# Shaping a nanobody against a DUF3846 domain-containing protein

A glutamate on a β-strand marks this site on the target, a DUF3846 domain-containing protein from Erysipelotrichaceae. Around it lie other acidic side chains and a hydrophobic patch. All structures and effects on binding described here are computed, so they are plausible estimates rather than measurements.

Target: MKEEKIKVLVVEPQKKPRVEVIENTLDAKREIVQGEIELVELSDTADLICNEEGKYIGLEANRRFGNDVLVGTFLIVGSDGSEDFCSLSEEDIALYMERFGQIEDLKQEDIPEICYKIYGFE

Starting nanobody: EVQLVESGGGLVQPGGSLRLSCAASGGKRRILAMGWFRQAPGKEREFVAAIDLINGRTAYADSVKGRFTISADNSKNTAYLQMNSLKPEDTAVYYCAKIRGLGGADWGQGTLVTVSS

Computed backbone of the complex, before any changes:
Amino acid sequence: MKEEKIKVLVVEPQKKPRVEVIENTLDAKREIVQGEIELVELSDTADLICNEEGKYIGLEANRRFGNDVLVGTFLIVGSDGSEDFCSLSEEDIALYMERFGQIEDLKQEDIPEICYKIYGFE
Amino acid sequence: EVQLVESGGGLVQPGGSLRLSCAASGGKRRILAMGWFRQAPGKEREFVAAIDLINGRTAYADSVKGRFTISADNSKNTAYLQMNSLKPEDTAVYYCAKIRGLGGADWGQGTLVTVSS
Repeated sequence: MKEEKIKVLVVEPQKKPRVEVIENTLDAKREIVQGEIELVELSDTADLICNEEGKYIGLEANRRFGNDVLVGTFLIVGSDGSEDFCSLSEEDIALYMERFGQIEDLKQEDIPEICYKIYGFE
Repeated sequence: EVQLVESGGGLVQPGGSLRLSCAASGGKRRILAMGWFRQAPGKEREFVAAIDLINGRTAYADSVKGRFTISADNSKNTAYLQMNSLKPEDTAVYYCAKIRGLGGADWGQGTLVTVSS
């Protein structure tokens, strides 16, 4: 069953992560990331949602992610194997609060040019 | 850990068709996207096609547009690549990928497609 509201983690540039309860709708997610969404798998139980065009439109560098840099505000949401997103568990909240808790001093030149969405090989 | 198993490769004459399948198993969560890449001898692996399993959007390399069709059956965690009007230049090992985003993927072992008279 789809939760109508979900507990998520919001990570803004230059701010510590925070827990929010948001509407479990595409529009609510779009509003937070300020554009169309891109999905990234974090774990068996969590996904990351960011702005699909964030690097193209020049959103502020936020956090390192592997060999890449996340830009703009991003969300962490629960994923339970269904087609709908769900609330993060308390375990995942603690984990990702720690993982993204350090505010990084990143500049535009630190952002890799490679921006691979699902189709990033065209 | 997800395991990806490709099947359907083989030898086919120019102008023929093949259908590749990729079954994903062992994962604990829904798959966000799947795709196909290929590698010809002496060349770098190149993108062929991808499908977003959340919204159904597809993408194709220019070299295969109009000839190849990617599809998926989400209930079976399986992606398919229908390859029509095959040419000798399509000869390659075809790899299935589970796409995680931001350049991350899990890869299958590959299935050989040979297009030759």

Numbering is sequential along each chain, not an antibody scheme. The glutamate, target Glu41, forms salt bridges with binder Arg29 in CDR1 and Lys98 in CDR3, while binder Leu102 rests on target Val40, Phe65 and Leu70. Each variant is made from the best design so far, called the reference.

## Arg100→Lys/Leu102→Phe

Arg100→Lys/Leu102→Phe is a probable improvement in predicted binding. In CDR3, Lys100 still lies against target Glu41, but the backbone hydrogen bond to that residue passes to binder Gly101 as the pose shifts. Phe102 keeps target Phe65 and trades Val40 and Leu70 for Leu42, Arg99 and Phe100. A ring may suit these aromatic neighbours, though either substitution could be responsible. Both are carried forward.

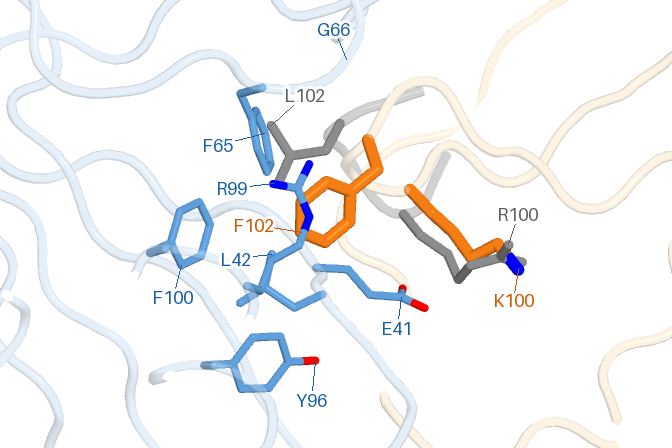
Leu102→Phe and Arg100→Lys near target Glu41, Leu42 and Phe65 in the new pose, with old side chains gray, new ones orange and target residues blue. Here and below, any dashes link polar atoms that lie close in one sampled model; only those that persist from model to model count as bonds in the text.

## Lys28→Thr/Ile99→Asn/Gly101→Val/Gly103→Gln

Between this variant and the reference, the better predicted binder is the reference. In CDR1, Thr28 gives up the lysine's contact with target Asp44. In CDR3, Asn99 reaches target Phe121, Val101 meets target Leu42 and Phe65, and Gln103 meets target Ser43. The shifted pose adds hydrogen bonds too, so the contacts do not explain the decline.

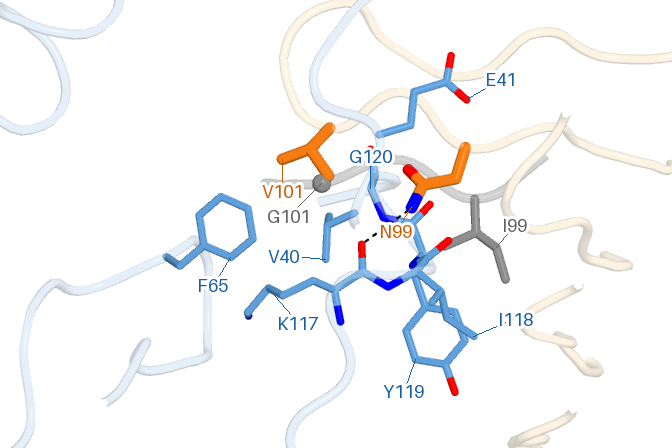
Gly101→Val and Ile99→Asn near target Glu41, Phe65 and Gly120.

## Phe102→Leu/Gly103→Arg

For modelled binding, Phe102→Leu/Gly103→Arg is strongly detrimental. The ring that lay against target Phe65 is removed, and a bulky charge replaces a glycine with no steady partner. CDR3 may need that glycine's flexibility, but no reliable pose emerges to show the cause.

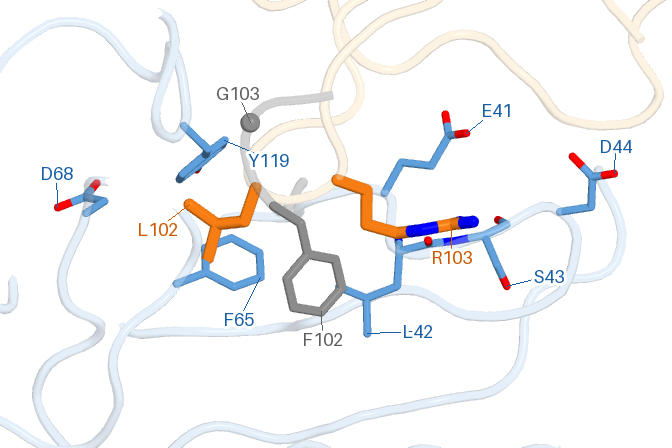
Phe102→Leu and Gly103→Arg laid onto the reference pose, near target Leu42, Phe65 and Asp68.

## Lys100→Asn/Gly103→Asp

Once Lys100→Asn/Gly103→Asp is made, the predicted interaction is undermined. Asn100 only grazes target Glu41, binder Gly101 loses its backbone bond there, and binder Phe102 leaves target Leu42 and Arg99. Removing a positive charge and adding a negative one probably suits this acidic surface poorly.

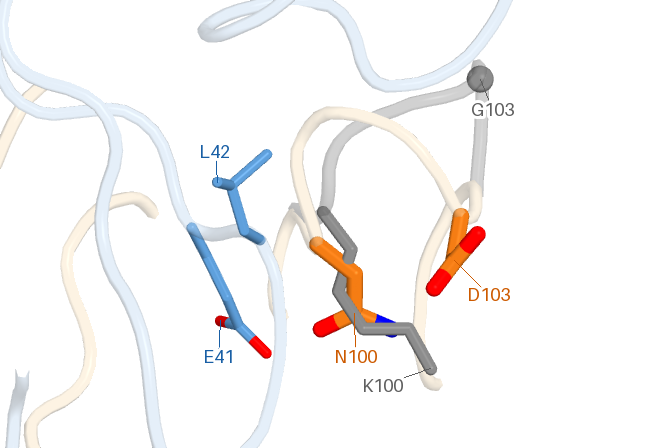
Gly103→Asp and Lys100→Asn near target Glu41 and Leu42, with the old binder laid onto the new pose.

## Arg29→Leu/Leu32→Asn/Ala105→Arg

Arg29→Leu/Leu32→Asn/Ala105→Arg appears to impair computed binding. Binder Arg29 formed salt bridges with target Glu41 and Asp47 and hydrogen bonds to nearby backbone. Leucine can do neither and settles against target Gly81, a likely source of the loss. Asn32 retains only target Leu39, and Arg105 scarcely reaches the target.

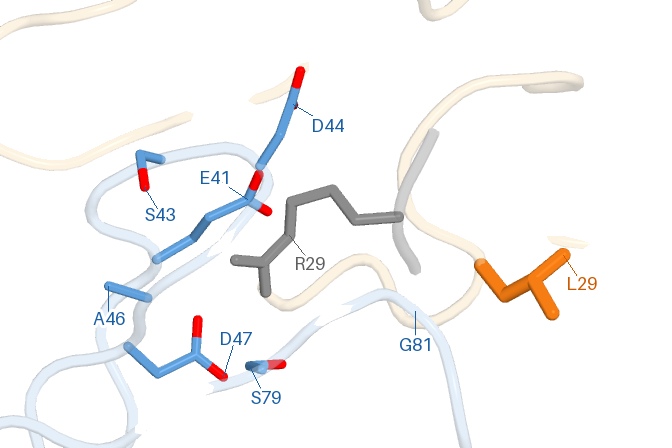
Arg29→Leu near target Glu41, Asp47 and Gly81.

## Ile99→Phe/Gly101→Arg/Phe102→Thr/Gly103→Leu

These substitutions severely compromise predicted affinity. They remove the CDR3 ring that met target Phe65 and enlarge both Gly103 and Gly101, whose backbone bonded to target Glu41. The loop may no longer fit, although the complex is too uncertain to tell.

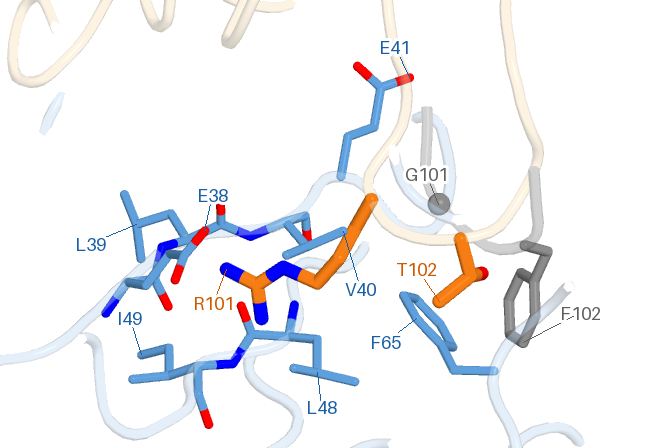
Phe102→Thr and Gly101→Arg laid onto the reference pose, near target Val40, Glu41 and Phe65.

## Arg29→Ala/Arg30→Lys/Ala50→Val/Ile99→Phe

The prediction for this set is a large impairment, with no dependable pose. Alanine cannot reproduce the salt bridges of binder Arg29, which is a plausible cause. Binder Arg30 had rested on target Glu83, while Ala50 and Ile99 made little contact, but their replacements may also contribute.

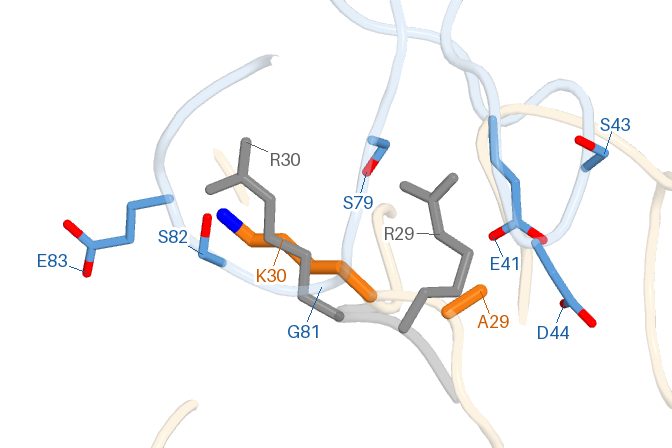
Arg29→Ala and Arg30→Lys laid onto the reference pose, near target Glu41, Asp44 and Glu83.

## Leu32→Tyr/Asn55→Ser/Ile99→Leu/Gly104→Arg

Of the reference and this variant, the better expected binder is the variant. In CDR1, Tyr32 keeps the contact with target Leu39 and adds a hydrogen bond to Asp47, suggesting that a ring bearing a hydroxyl suits this partly oily, partly acidic spot. Leu99 nestles against target Ile118 and Phe121. Arg104, replacing an unengaged glycine, bonds to the backbone of target Glu41, while Ser55 makes no lasting contact. The individual effects are not separable, and all four substitutions enter the reference.

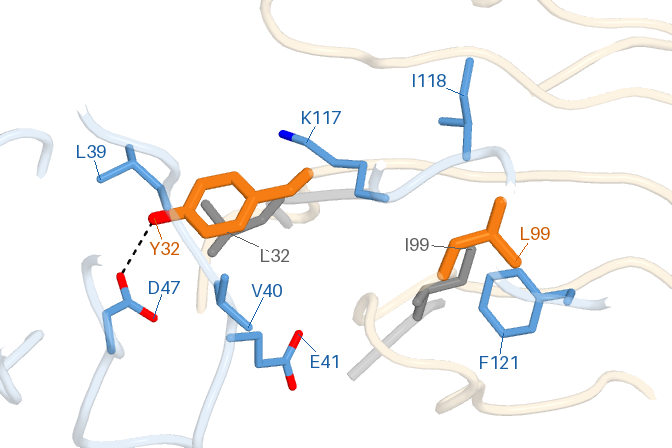
Leu32→Tyr and Ile99→Leu near target Leu39, Asp47, Ile118 and Phe121.

## Arg30→Phe/Gly103→Arg

For predicted binding, Arg30→Phe/Gly103→Arg is detrimental. Phe30 lies against target Ser82 and Glu83, which the arginine only brushed. However, Arg103 loses the glycine's backbone bond to target Gly120, and binder Phe102 loses its own to target Asn67. Disturbance of CDR3 may outweigh any gain in CDR1.

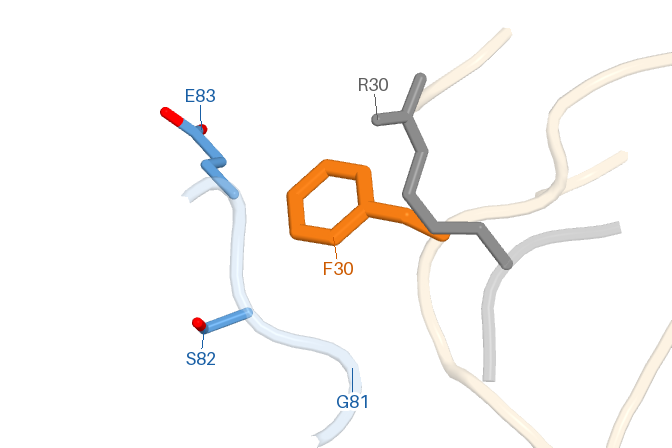
Arg30→Phe near target Gly81, Ser82 and Glu83.

## Arg30→Phe/Asp52→Asn/Phe102→Leu

Once Arg30→Phe/Asp52→Asn/Phe102→Leu is made, the modelled interaction is strengthened. Phe30 again covers target Ser82 and Glu83, now with a backbone bond to Gly81. In CDR2, Asn52 exchanges a salt bridge with target Lys117 for a hydrogen bond to the backbone of target Ile37. Leu102 returns to target Val40, Phe65 and Leu70 in a shifted pose.

All three are carried forward. Phe30 and Leu102 each fared poorly when paired with Arg103, which casts suspicion on that arginine, though the backgrounds differ.

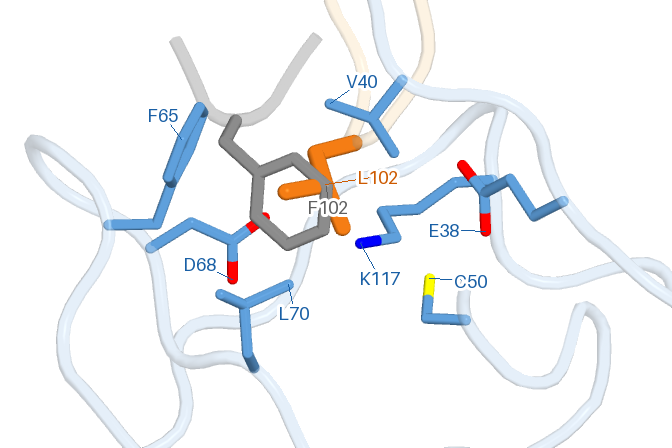
Phe102→Leu near target Glu38, Val40, Phe65 and Leu70.

## Arg29→Asp/Asn52→Arg/Gly103→Ala

Arg29→Asp/Asn52→Arg/Gly103→Ala appears to impair predicted binding greatly, and the binder cannot be placed with confidence. Asp29 would bring a negative charge to target Glu41 and Asp47, presumably turning attraction into repulsion. The asparagine that bonded to target Ile37 and the flexible CDR3 glycine are also gone.

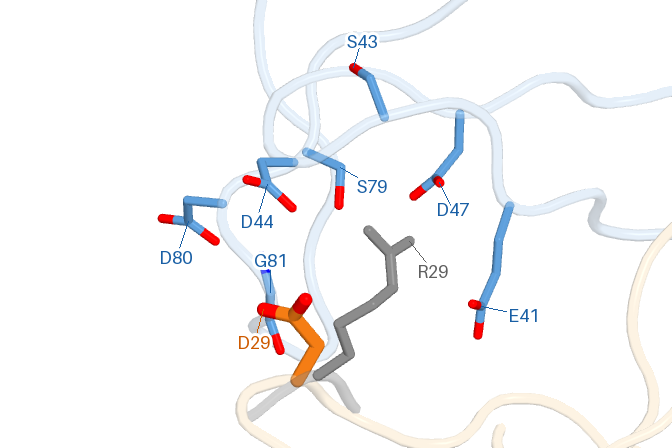
Arg29→Asp laid onto the reference pose, near target Glu41, Asp44 and Asp47.

## Ile54→Leu/Arg57→Lys/Leu102→Glu/Gly103→Pro

This combination sharply compromises computed affinity. Leu54 preserves the contact with target Leu39, but Lys57 pairs only with target Glu52, where arginine also engaged Glu36. Glu102 abandons target Val40 and Leu70 for a salt bridge with target Arg99. A carboxylate is probably ill suited to the hydrophobic patch, and Pro103 may constrain the loop.

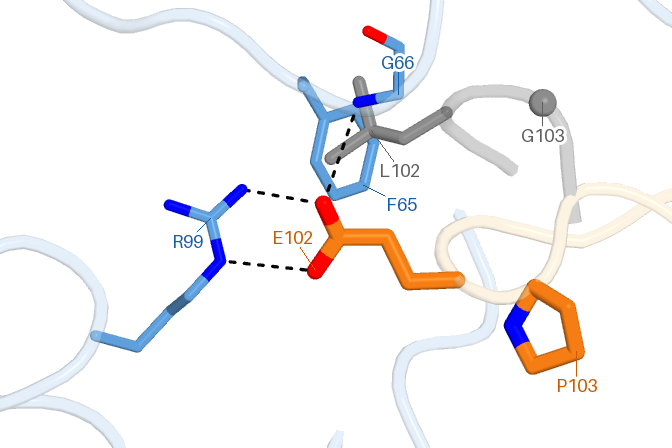
Leu102→Glu and Gly103→Pro near target Phe65, Gly66 and Arg99, with the old binder laid onto the new pose.

## Ile54→Gln/Gly103→Trp

Ile54→Gln/Gly103→Trp is a probable major impairment of modelled binding. Polar Gln54 leaves target Leu39, and Trp103 reaches target Cys115. As the pose shifts, binder Tyr32 loses target Glu41 and Asp47, so part of the cost may arise away from the substituted positions.

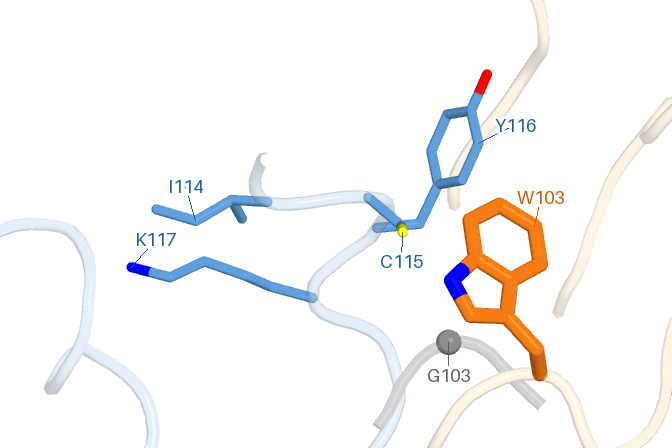
Gly103→Trp near target Cys115, Tyr116 and Lys117.

## Asn52→Glu/Ile54→Gly

Between Asn52→Glu/Ile54→Gly and the reference, the prediction favors the reference. Binder Glu52 loses the bond to target Ile37 and sits near the target's own Glu52, where repulsion is likely. Gly54 has no side chain to cover target Leu39, and binder Tyr32 again loses its hydrogen bond.

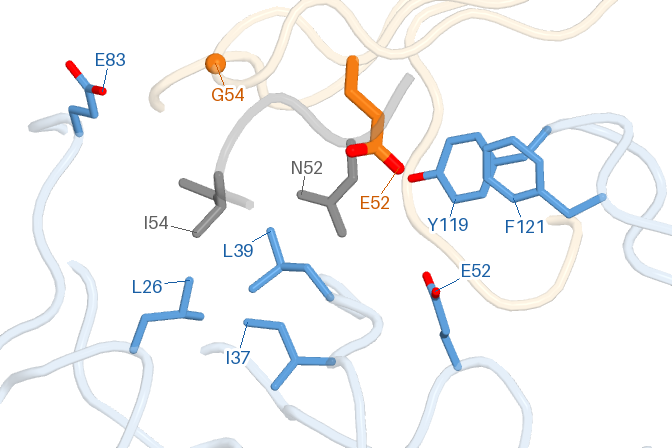
Asn52→Glu and Ile54→Gly near target Ile37, Leu39 and Glu52.

## Arg57→Leu/Gly103→Arg

For expected binding, Arg57→Leu/Gly103→Arg is highly detrimental. In CDR2, Leu57 still touches target Glu36 but forfeits the salt bridges to it and to target Glu52. Arg103 meets target Cys115, and binder Tyr32 parts from target Glu41 and Asp47. New contacts elsewhere in CDR2 apparently cannot compensate.

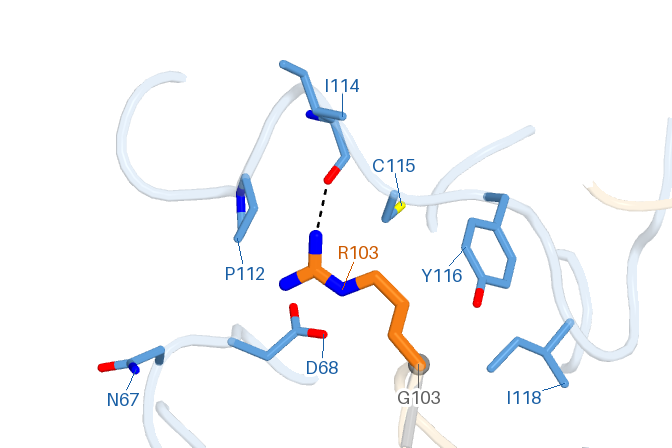
Gly103→Arg near target Asp68, Cys115 and Tyr116.

## Arg29→Leu/Tyr32→Phe/Leu102→Tyr/Ala105→Gly

Once these substitutions are made, the predicted interaction is badly undermined. The binder adopts a different pose, with Leu29 off the target and Phe32 displaced to target Glu53, Tyr56 and Ile57. Tyr102 makes broad contact around target Val40 and Leu70, but this seemingly cannot replace the polar links between CDR1 and target Glu41 and Asp47.

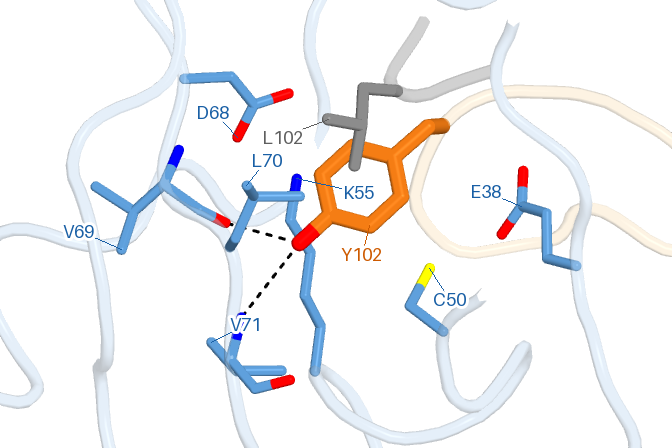
Leu102→Tyr near target Glu38, Asp68, Val69 and Leu70.

## What the predictions favor

The best design carries Arg30→Phe/Leu32→Tyr/Asp52→Asn/Asn55→Ser/Ile99→Leu/Arg100→Lys/Gly104→Arg, with leucine restored at position 102. It is predicted to bind far better than the starting nanobody, and its interface is modelled with confidence.

Final nanobody: EVQLVESGGGLVQPGGSLRLSCAASGGKRFIYAMGWFRQAPGKEREFVAAINLISGRTAYADSVKGRFTISADNSKNTAYLQMNSLKPEDTAVYYCAKLKGLGRADWGQGTLVTVSS

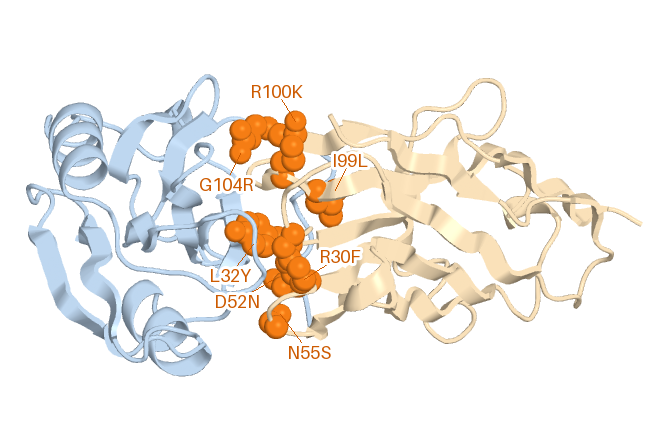
The final complex, with the target pale blue, the binder pale orange and side chains that differ from the start as orange spheres.

The predictions favor positive charge facing the target's acids. Binder Arg29 pairs with target Glu41 and Asp47, Lys98 with target Glu41, and Arg57 with target Glu36 and Glu52. Binder Lys100 and Arg104 bond to the backbone of target Glu41, and neutral Asn52 to that of target Ile37.

Between the charges, they favor hydrophobic packing. Binder Leu102 covers target Val40, Phe65 and Leu70, where phenylalanine is also accommodated. Binder Ile54 and Tyr32 share target Leu39, with the tyrosine also bonding to target Asp47, and binder Phe30 lies on the target loop at Ser82 and Glu83.

They disfavor replacing binder Arg29 or Gly103, introducing acids at the interface, and removing the hydrophobic side chain at position 54 or 102. Every variant that does so fares worse, but because substitutions always come in groups, these preferences remain inferences from recurring patterns.